# A minibinder against a Rhodanobacter PH domain protein

The starting design was a 63-residue minibinder that laid a helix and the edge of a small sheet against its target, a bacterial Pleckstrin homology (PH) domain-containing protein from Rhodanobacter. All structures and binding outcomes here were computed, and none was measured.

Target sequence: MARVELEADRVSMQLSPLDEVLSLHGSLHIPYRHILAAHADPVPEAWFRGFRVGTNIPGVKVAGSFYNGEGAMFYDFHDPARCLTLELDHEHYRRVVVEVAHDQDAAALATQITARLPPAAG

Starting binder: SMEEEFRLFEKGVKKIMKFAKKHHIKIENIAMDAYGYVEANTKDKRILKLISDDEIEVYDENQ

Predicted structure:
């Protein structure tokens, strides 16, 4: 679970202490200019079901760094319905998926992030 | 540091992919566990575990 903060030029994600251990990551800081899209759609099972290694216990926890040939993905969630998803460019991770803190709303955060992205050409 | 842990994952992915190419193994997915071990599951139902800089162990997924 991560607390998501919207800063002037970037999104910051602060992982809980347990999730820092499980994922081997502390905080993530992602400039808006590196975000291609933000949404709160439920995480598709197809994104994590095929991983038989790492921290992937469906219905319990998906946490850490994952690679499937299309890029590195960072996952940190228990409930796939409470996640903020960022699709990225110019970052090591192509995708970051975090369950937001209990007092946060992933859909509201995705809307706020989208409003802060550079204008799209189309 | 967090950047060093991230680079550990990338280094492990590169080593596993190099081993798989050399031995004609098709990788399905790669992940890093909570202990920092990088592991891969293969399309033919094996697991590759990077246990040191130069050593990869191979296990069958099903016993």
């Amino acid at each position: 679970m991560a607390r998501v903060e919207l800063e002037a030029d970037r999104v910051s994600m602060q992982l809980s202490p347990l999730d820092e251990v499980l994922s081997l990551h502390g905080s993530l800081h992602i400039p808006y200019r590196h975000i291609l899209a933000a949404h709160a759609d439920p995480v598709p099972e197809a994104w994590f079901r095929g991983f038989r290694v790492g921290t992937n216990i469906p219905g319990v926890k998906v946490a850490g760094s994952f690679y499937n040939g299309e890029g590195a993905m960072f996952y940190d969630f228990h409930d796939p319905a409470r996640c903020l998803t960022l699709e990225l460019d110019h970052e090591h991770y192509r995708r970051v998926v975090v369950e937001v803190a209990h007092d946060q709303d992933a859909a509201a955060l995705a809307t706020q992030i989208t409003a802060r992205l550079p204008p799209a050409a189309g | 540091s967090m950047e060093e842990e991230f680079r550990l994952f990338e280094k492990g992915v590169k080593k596993i992919m190099k081993f798989a190419k050399k031995h004609h193994i098709k990788i399905e997915n790669i992940a890093m566990d909570a202990y920092g071990y990088v592991e891969a599951n293969t399309k033919d139902k094996r697991i590759l575990k990077l246990i040191s800089d130069d050593e990869i162990e191979v296990y069958d997924e099903n016993q």

The binder's first strand paired with a target strand, through backbone hydrogen bonds from I30 to target Y67 and from M32 to target S65. On its first helix, F6 lay against target H92 and Y93, while F9 covered target S65, F66, Y67 and A72. Binder A31, E39, N41 and I47 gathered around V53 in a target loop, and binder E28 and E61 formed salt bridges with target R52.

## The sheet and its adjoining loop

Step 1 was I30Y/N41I. Binder I30 rested on target Y67, while N41 touched target R52 and V53 and hydrogen-bonded to the R52 backbone. The predicted binding was greatly weakened relative to the starting design, and the variant could not be placed reliably. Tyrosine may have crowded the paired strands, and isoleucine has no side-chain hydrogen bond to offer, but neither edit was tested alone.

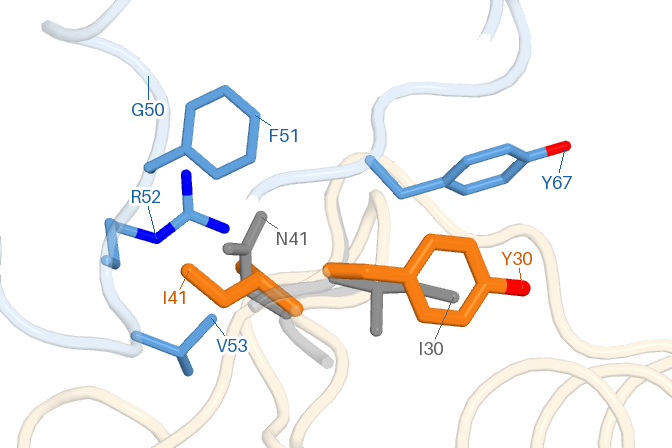
I30Y/N41I laid onto the earlier pose, with old side chains in gray, new ones in orange and target G50, F51, R52, V53 and Y67 in blue. These views use one predicted model apiece and draw its polar contacts as dashes; a bond that most other predictions lack is treated as absent in the text.

Step 2, A34Q, lengthened a binder loop residue that grazed target V21, L22, L24 and T55. It was predicted to be about neutral for binding and was not kept. The glutamine settled against target L22, but a polar amide probably had little to gain from that greasy surface.

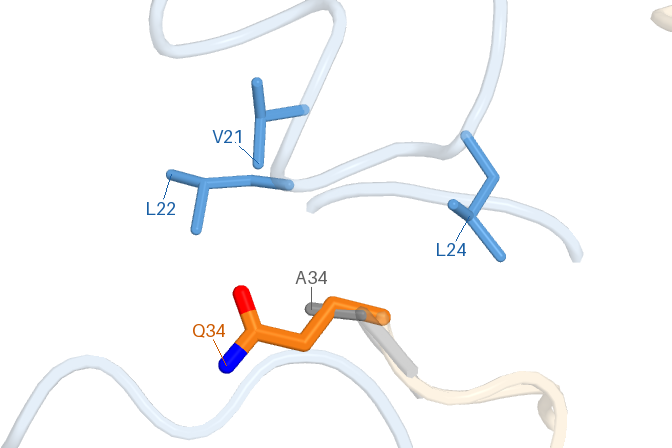
A34Q beside target V21, L22 and L24.

Step 3, I30V/M32A, shortened the binder residues paired with target Y67 and S65, whose side chains leaned on target Y67 and L24. Incorporating it was expected to reduce affinity sharply, and no dependable binding mode emerged. Both new residues can still make backbone hydrogen bonds, so lost side-chain packing or alanine's weaker preference for strands may have been responsible.

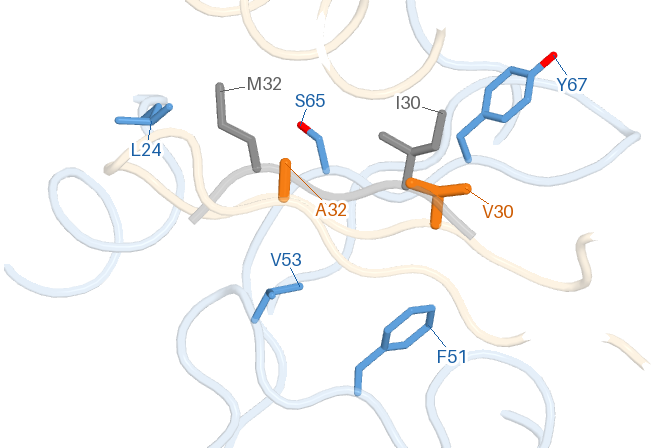
I30V/M32A with target L24, F51, V53, S65 and Y67.

Step 4 made E39I in the binder's second strand, where the glutamate lay against target V53. Computationally, this binder bound less well than the starting design. I39 still met V53, binder A34 picked up target L22, and binder N41 lost its packing against target R52. A branched hydrophobic side chain may have fitted this loop less comfortably than a flexible one with a water-facing tip.

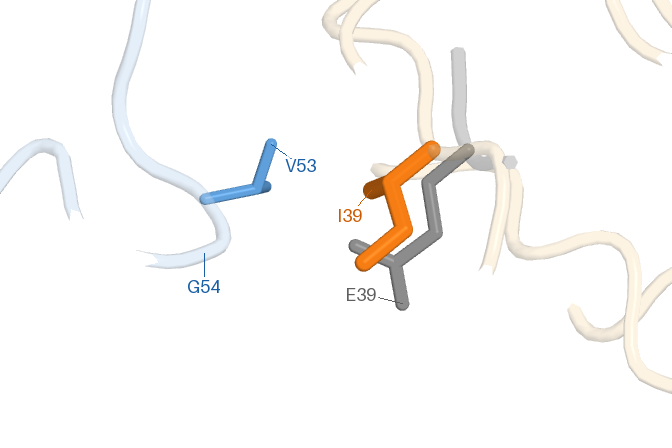
E39I next to target V53 and G54.

## The helix face and the strands beside it

Step 5, E5K/E39F, changed binder E5, which touched target L24 from the helix, together with the E39 contact to target V53. The binding prediction came out weaker than for the starting design, and the variant's placement was uncertain. Either the charge reversal or the rigid ring could have been the cause.

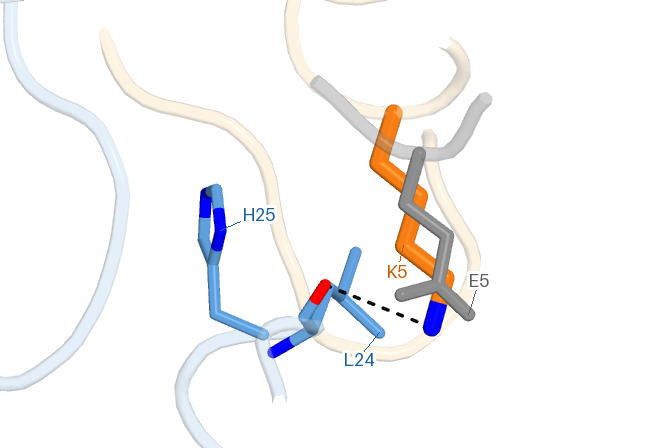
E5K near target L24 and H25.

Step 6 was F9I/A40W. Binder F9 spread over target S65, F66, Y67 and A72, whereas A40 only brushed target V53. The pair was modelled as strongly unfavorable for binding and gave no trustworthy complex. Isoleucine may not have covered the target strand as a flat ring did, or the tryptophan may have been too large for its place.

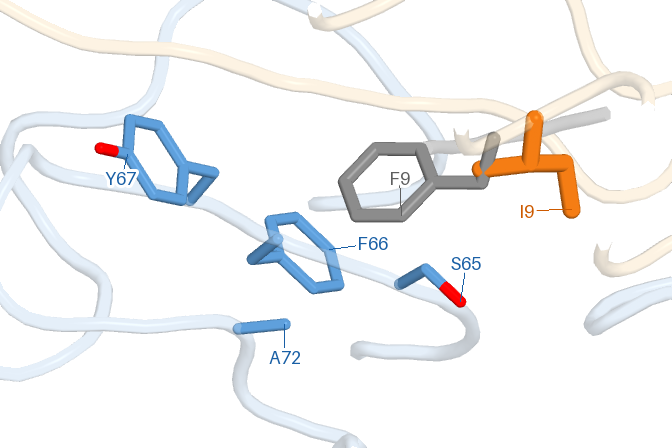
F9I laid onto the earlier pose, with target S65, F66, Y67 and A72.

Step 7, F9Y/M32F, altered the same binder ring along with M32, which touched target L24 and paired with target S65. These edits were predicted to reduce affinity. The binder took a different pose, in which Y9 had no lasting contact and F32 lay against target L18 and K61, making a backbone hydrogen bond to K61. The added bulk perhaps did not fit the original arrangement.

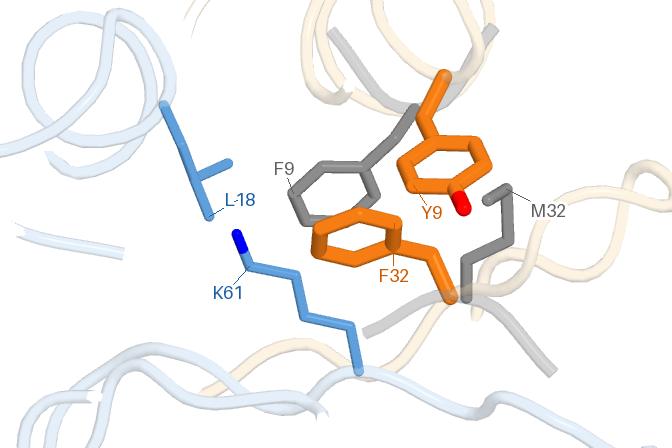
F9Y/M32F with target L18 and K61, the old binder laid onto the new pose.

Step 8 was E10I/K45T. Binder E10, on the helix, had no regular target partner, and K45, on the third strand, only skimmed target R52. In the computation, this binder fared far worse than the starting design and had no well-defined position. The contacts did not explain the loss.

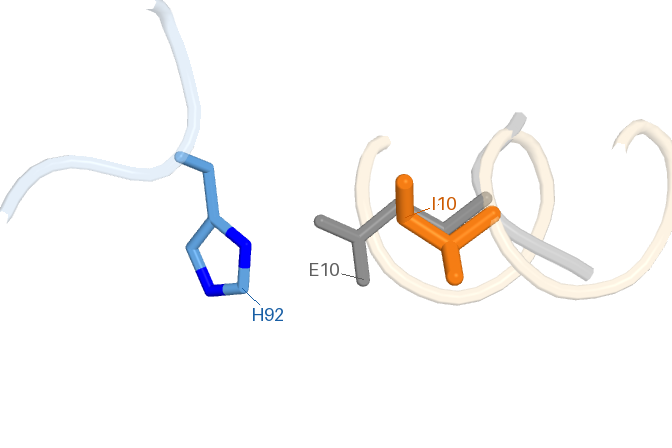
E10I laid onto the earlier pose near target H92.

Step 9, E5K/E39D, reversed the binder's charge beside target L24 and shortened its side chain at target V53. Binding was predicted to be much weakened, with no reliable placement. Aspartate may have lacked the reach to lie along V53, although the lysine could also have contributed.

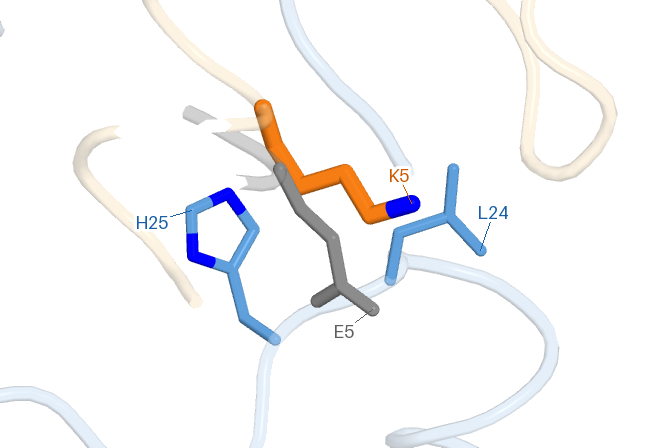
E5K alongside target L24 and H25.

## The helix at target H92 and Y93

Step 10, F6E, put an acid in place of the binder ring that rested on target H92 and Y93. The edit was computed to be unfavorable for binding, and the complex was poorly defined. Glutamate probably could not replace the broad contact between rings.

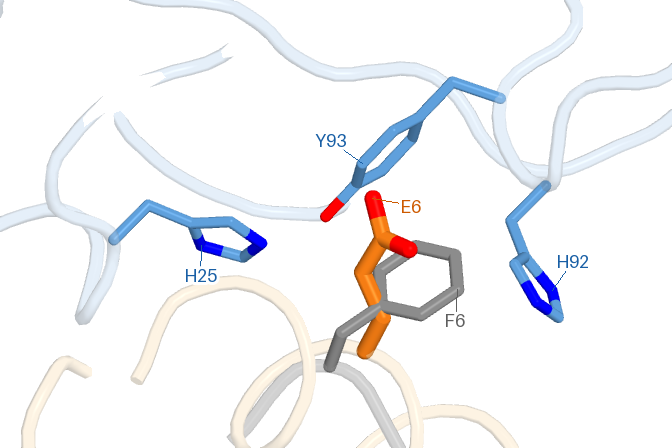
F6E laid onto the earlier pose, with target H25, H92 and Y93.

Step 11, F6L, gave that binder position an aliphatic side chain where the ring had met target H92 and Y93. Incorporating it was predicted to cut affinity severely. No convincing pose was found, which suggested that hydrophobicity alone was not enough here.

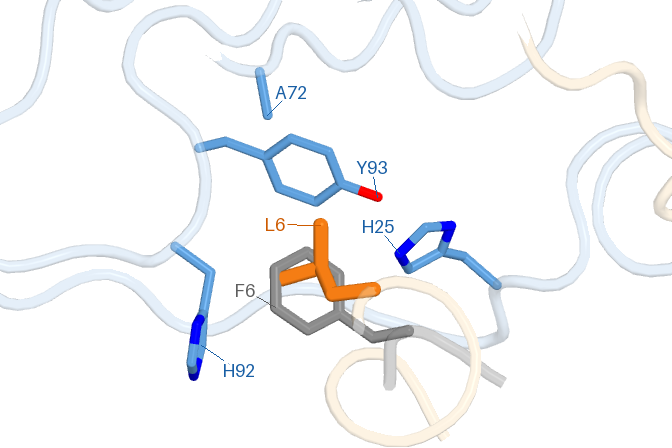
F6L with target H25, A72, H92 and Y93.

Step 12, F6H, exchanged the same phenyl ring for a smaller, polar one. Computationally, the binder bound far less favorably than the starting design, again with an uncertain placement. Taken together, the substitutions pointed to a need for phenylalanine's size, flatness and nonpolar surface, though the contacts did not reveal why glutamate cost the least.

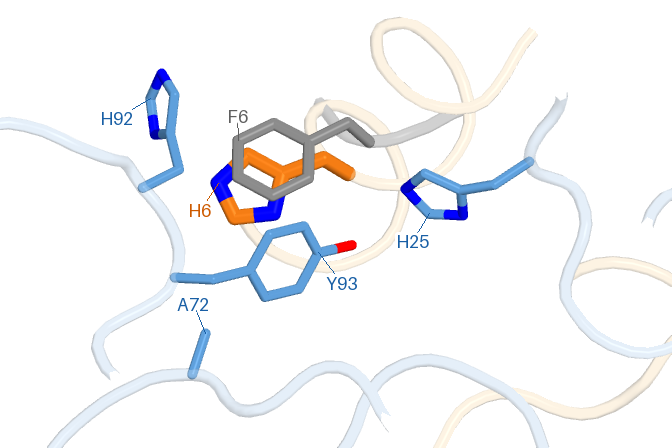
F6H laid onto the earlier pose, with target H25, A72, H92 and Y93.

## Around target V53 and L24

Step 13, E39K, reversed the charge of the binder residue lying against target V53. The predicted binding improved on the starting design, and this variant became the best design so far. K39 kept the V53 contact, and binder N41 gained a hydrogen bond to the backbone of target G50. Lysine, like glutamate, has a flexible stem and a charged tip, which may have let it cover the valine while staying hydrated.

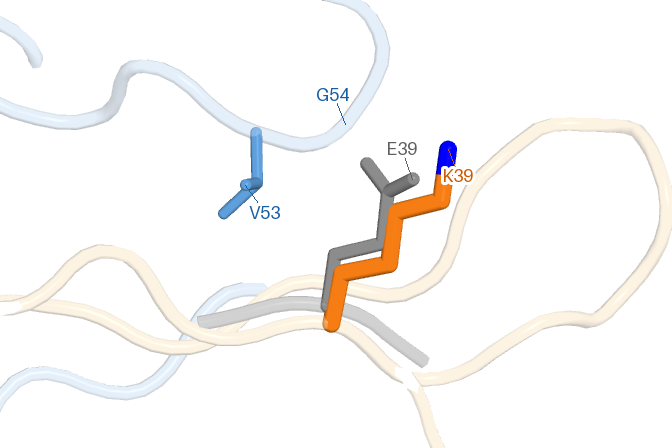
E39K next to target V53 and G54.

Step 14 added E5K/V13T to the E39K design, at binder helix positions touching target L24 and Y67, respectively. The pair was predicted to be highly unfavorable for binding and was dropped. Both new residues kept those partners and binder M17 reached target Y67, but the bond from binder N41 to target G50 disappeared. Threonine may have brought a hydroxyl into a nonpolar contact. Every variant with E5K had lost ground, but that edit was never isolated.

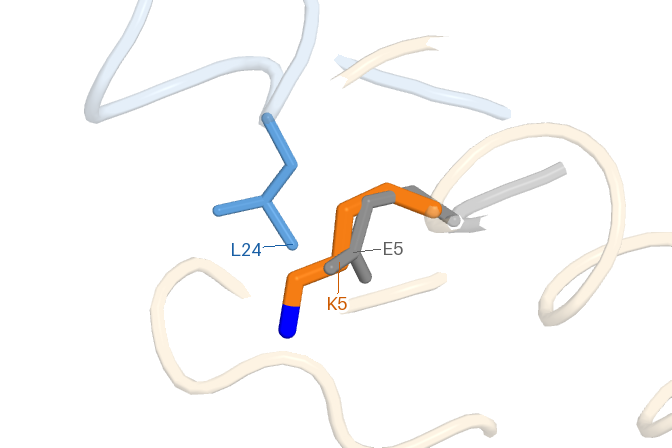
E5K against target L24.

Step 15 added E5H/A34F to the E39K design. Binder E5 sat on target L24, and A34 only just reached target V21, L22, L24 and T55. Incorporating the pair was expected to boost affinity, and it was carried forward. H5 hydrogen-bonded to target S65, and F34 nestled among target L18, L24, A63, F74 and D76. In exchange, binder A31 left target V53, binder M32 left target L24, and binder N41 lost its bond to target G50. Filling a largely hydrophobic patch and adding a polar contact plausibly outweighed those losses, though the share of each edit was unknown.

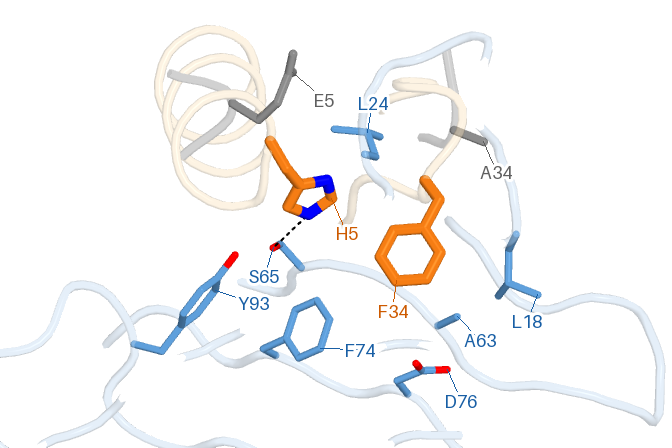
E5H/A34F among target L18, L24, A63, S65, F74, D76 and Y93.

## The first and second strands

Step 16 was E28H/M32Q. In the best design so far, binder E28 only grazed target R49, Y67 and N68, and M32 held its backbone bond to target S65. In the model, the variant bound much less favorably than that design and lacked a credible pose. Every replacement of M32 had come in a losing pair, which suggested, without proving, that methionine suited the position.

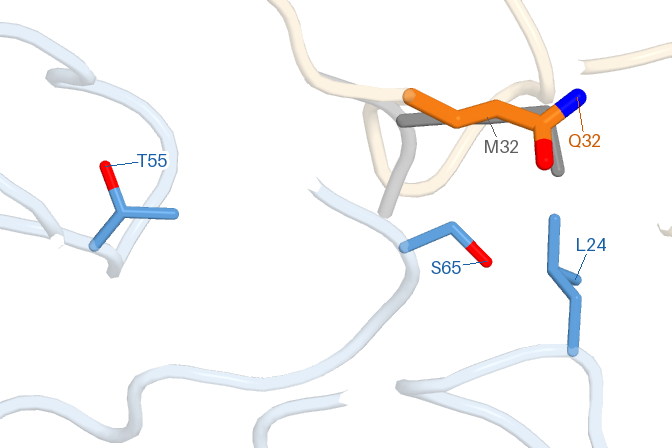
M32Q with target L24, T55 and S65.

Step 17 was N29H/A40W. Binder N29 had faint contact with target G50, Y67 and N68, as did A40 with target V53. Predicted binding was greatly weakened relative to the best design so far, and the placement was unreliable. Both variants containing A40W had fared very poorly, consistent with too much bulk, but each carried another edit.

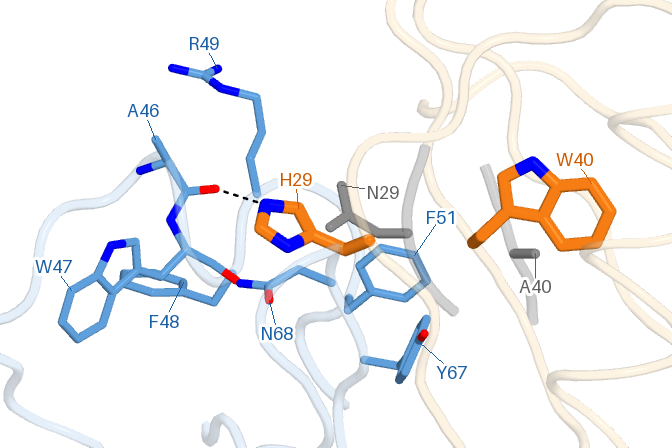
N29H/A40W with target A46, W47, F48, R49, F51, Y67 and N68.

Step 18, E28Y, changed only the binder glutamate at the fringe of target R49, Y67 and N68. It was computed to be very unfavorable for binding, with no clear docking position, and was discarded. Such light contacts hardly accounted for the drop. The negative charge may have helped near the target's arginines, given the salt bridge to target R52 in the starting design.

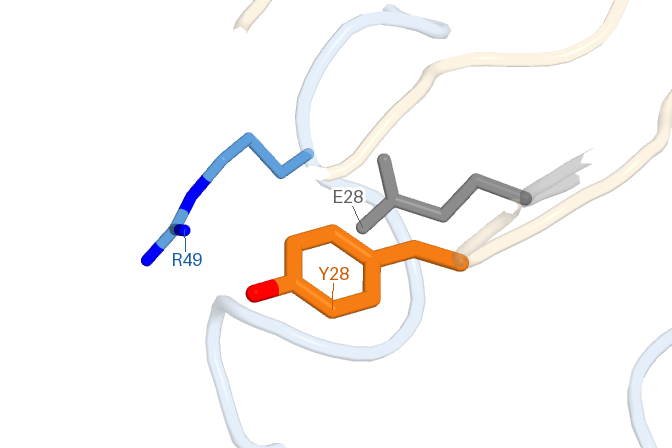
E28Y near target R49.

Step 19, Y35D/K39E, replaced a binder loop tyrosine that brushed target L22 and L24, and restored glutamate where lysine had met target V53. The pair was predicted to raise affinity over the best design so far and was kept. D35 made no persistent contact, and E39 stayed on V53. Binder M2, N29 and D33 gained contacts with target S27, F66 and V53, respectively, while binder A31 lost target F66. Aspartate often suits turns and may have helped the loop settle. Because lysine had earlier beaten glutamate on its own, the reversion could have been either helpful in this setting or merely tolerated.

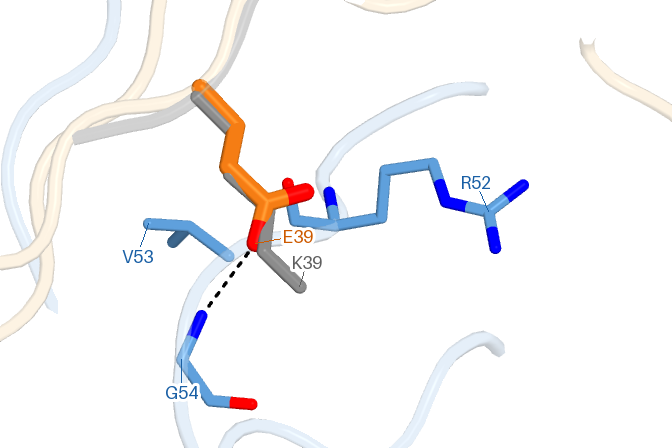
K39E with target R52, V53 and G54.

## The whole interface

The best design overall came from step 19 and differed from the start by E5H/A34F/Y35D. It was predicted to bind far better than the starting design, with a confidently modelled interface.

Final binder: SMEEHFRLFEKGVKKIMKFAKKHHIKIENIAMDFDGYVEANTKDKRILKLISDDEIEVYDENQ

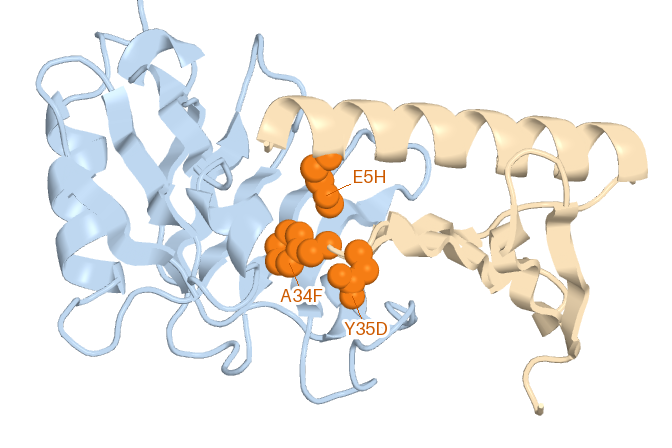
The final complex, with the target in pale blue, the binder in pale orange and the E5H/A34F/Y35D side chains as orange spheres.

The predictions favored a binder that paired its backbone at positions 30 and 32 with target Y67 and S65, then covered that strand with nonpolar helix residues, F9 and V13. The clearest side-chain preference was for phenylalanine at binder position 6, against target H92 and Y93. Binder M2 added a hydrophobic anchor among target L15, L28 and F74. A hydrogen-bonding histidine at binder position 5 and a phenyl ring at 34, reaching target A63, G64, F74 and D76, were favored as a pair.

At the target's V53 loop, the predictions favored a long, flexible, charged residue at binder position 39, with binder N41 bonding to the loop backbone. Binder position 35 needed no direct contact. They disfavored replacing binder F6, or putting isoleucine at 39 or tyrosine at 28. On the weaker evidence of paired edits, they also argued against lysine at 5, tryptophan at 40 and changes to F9, I30 or M32.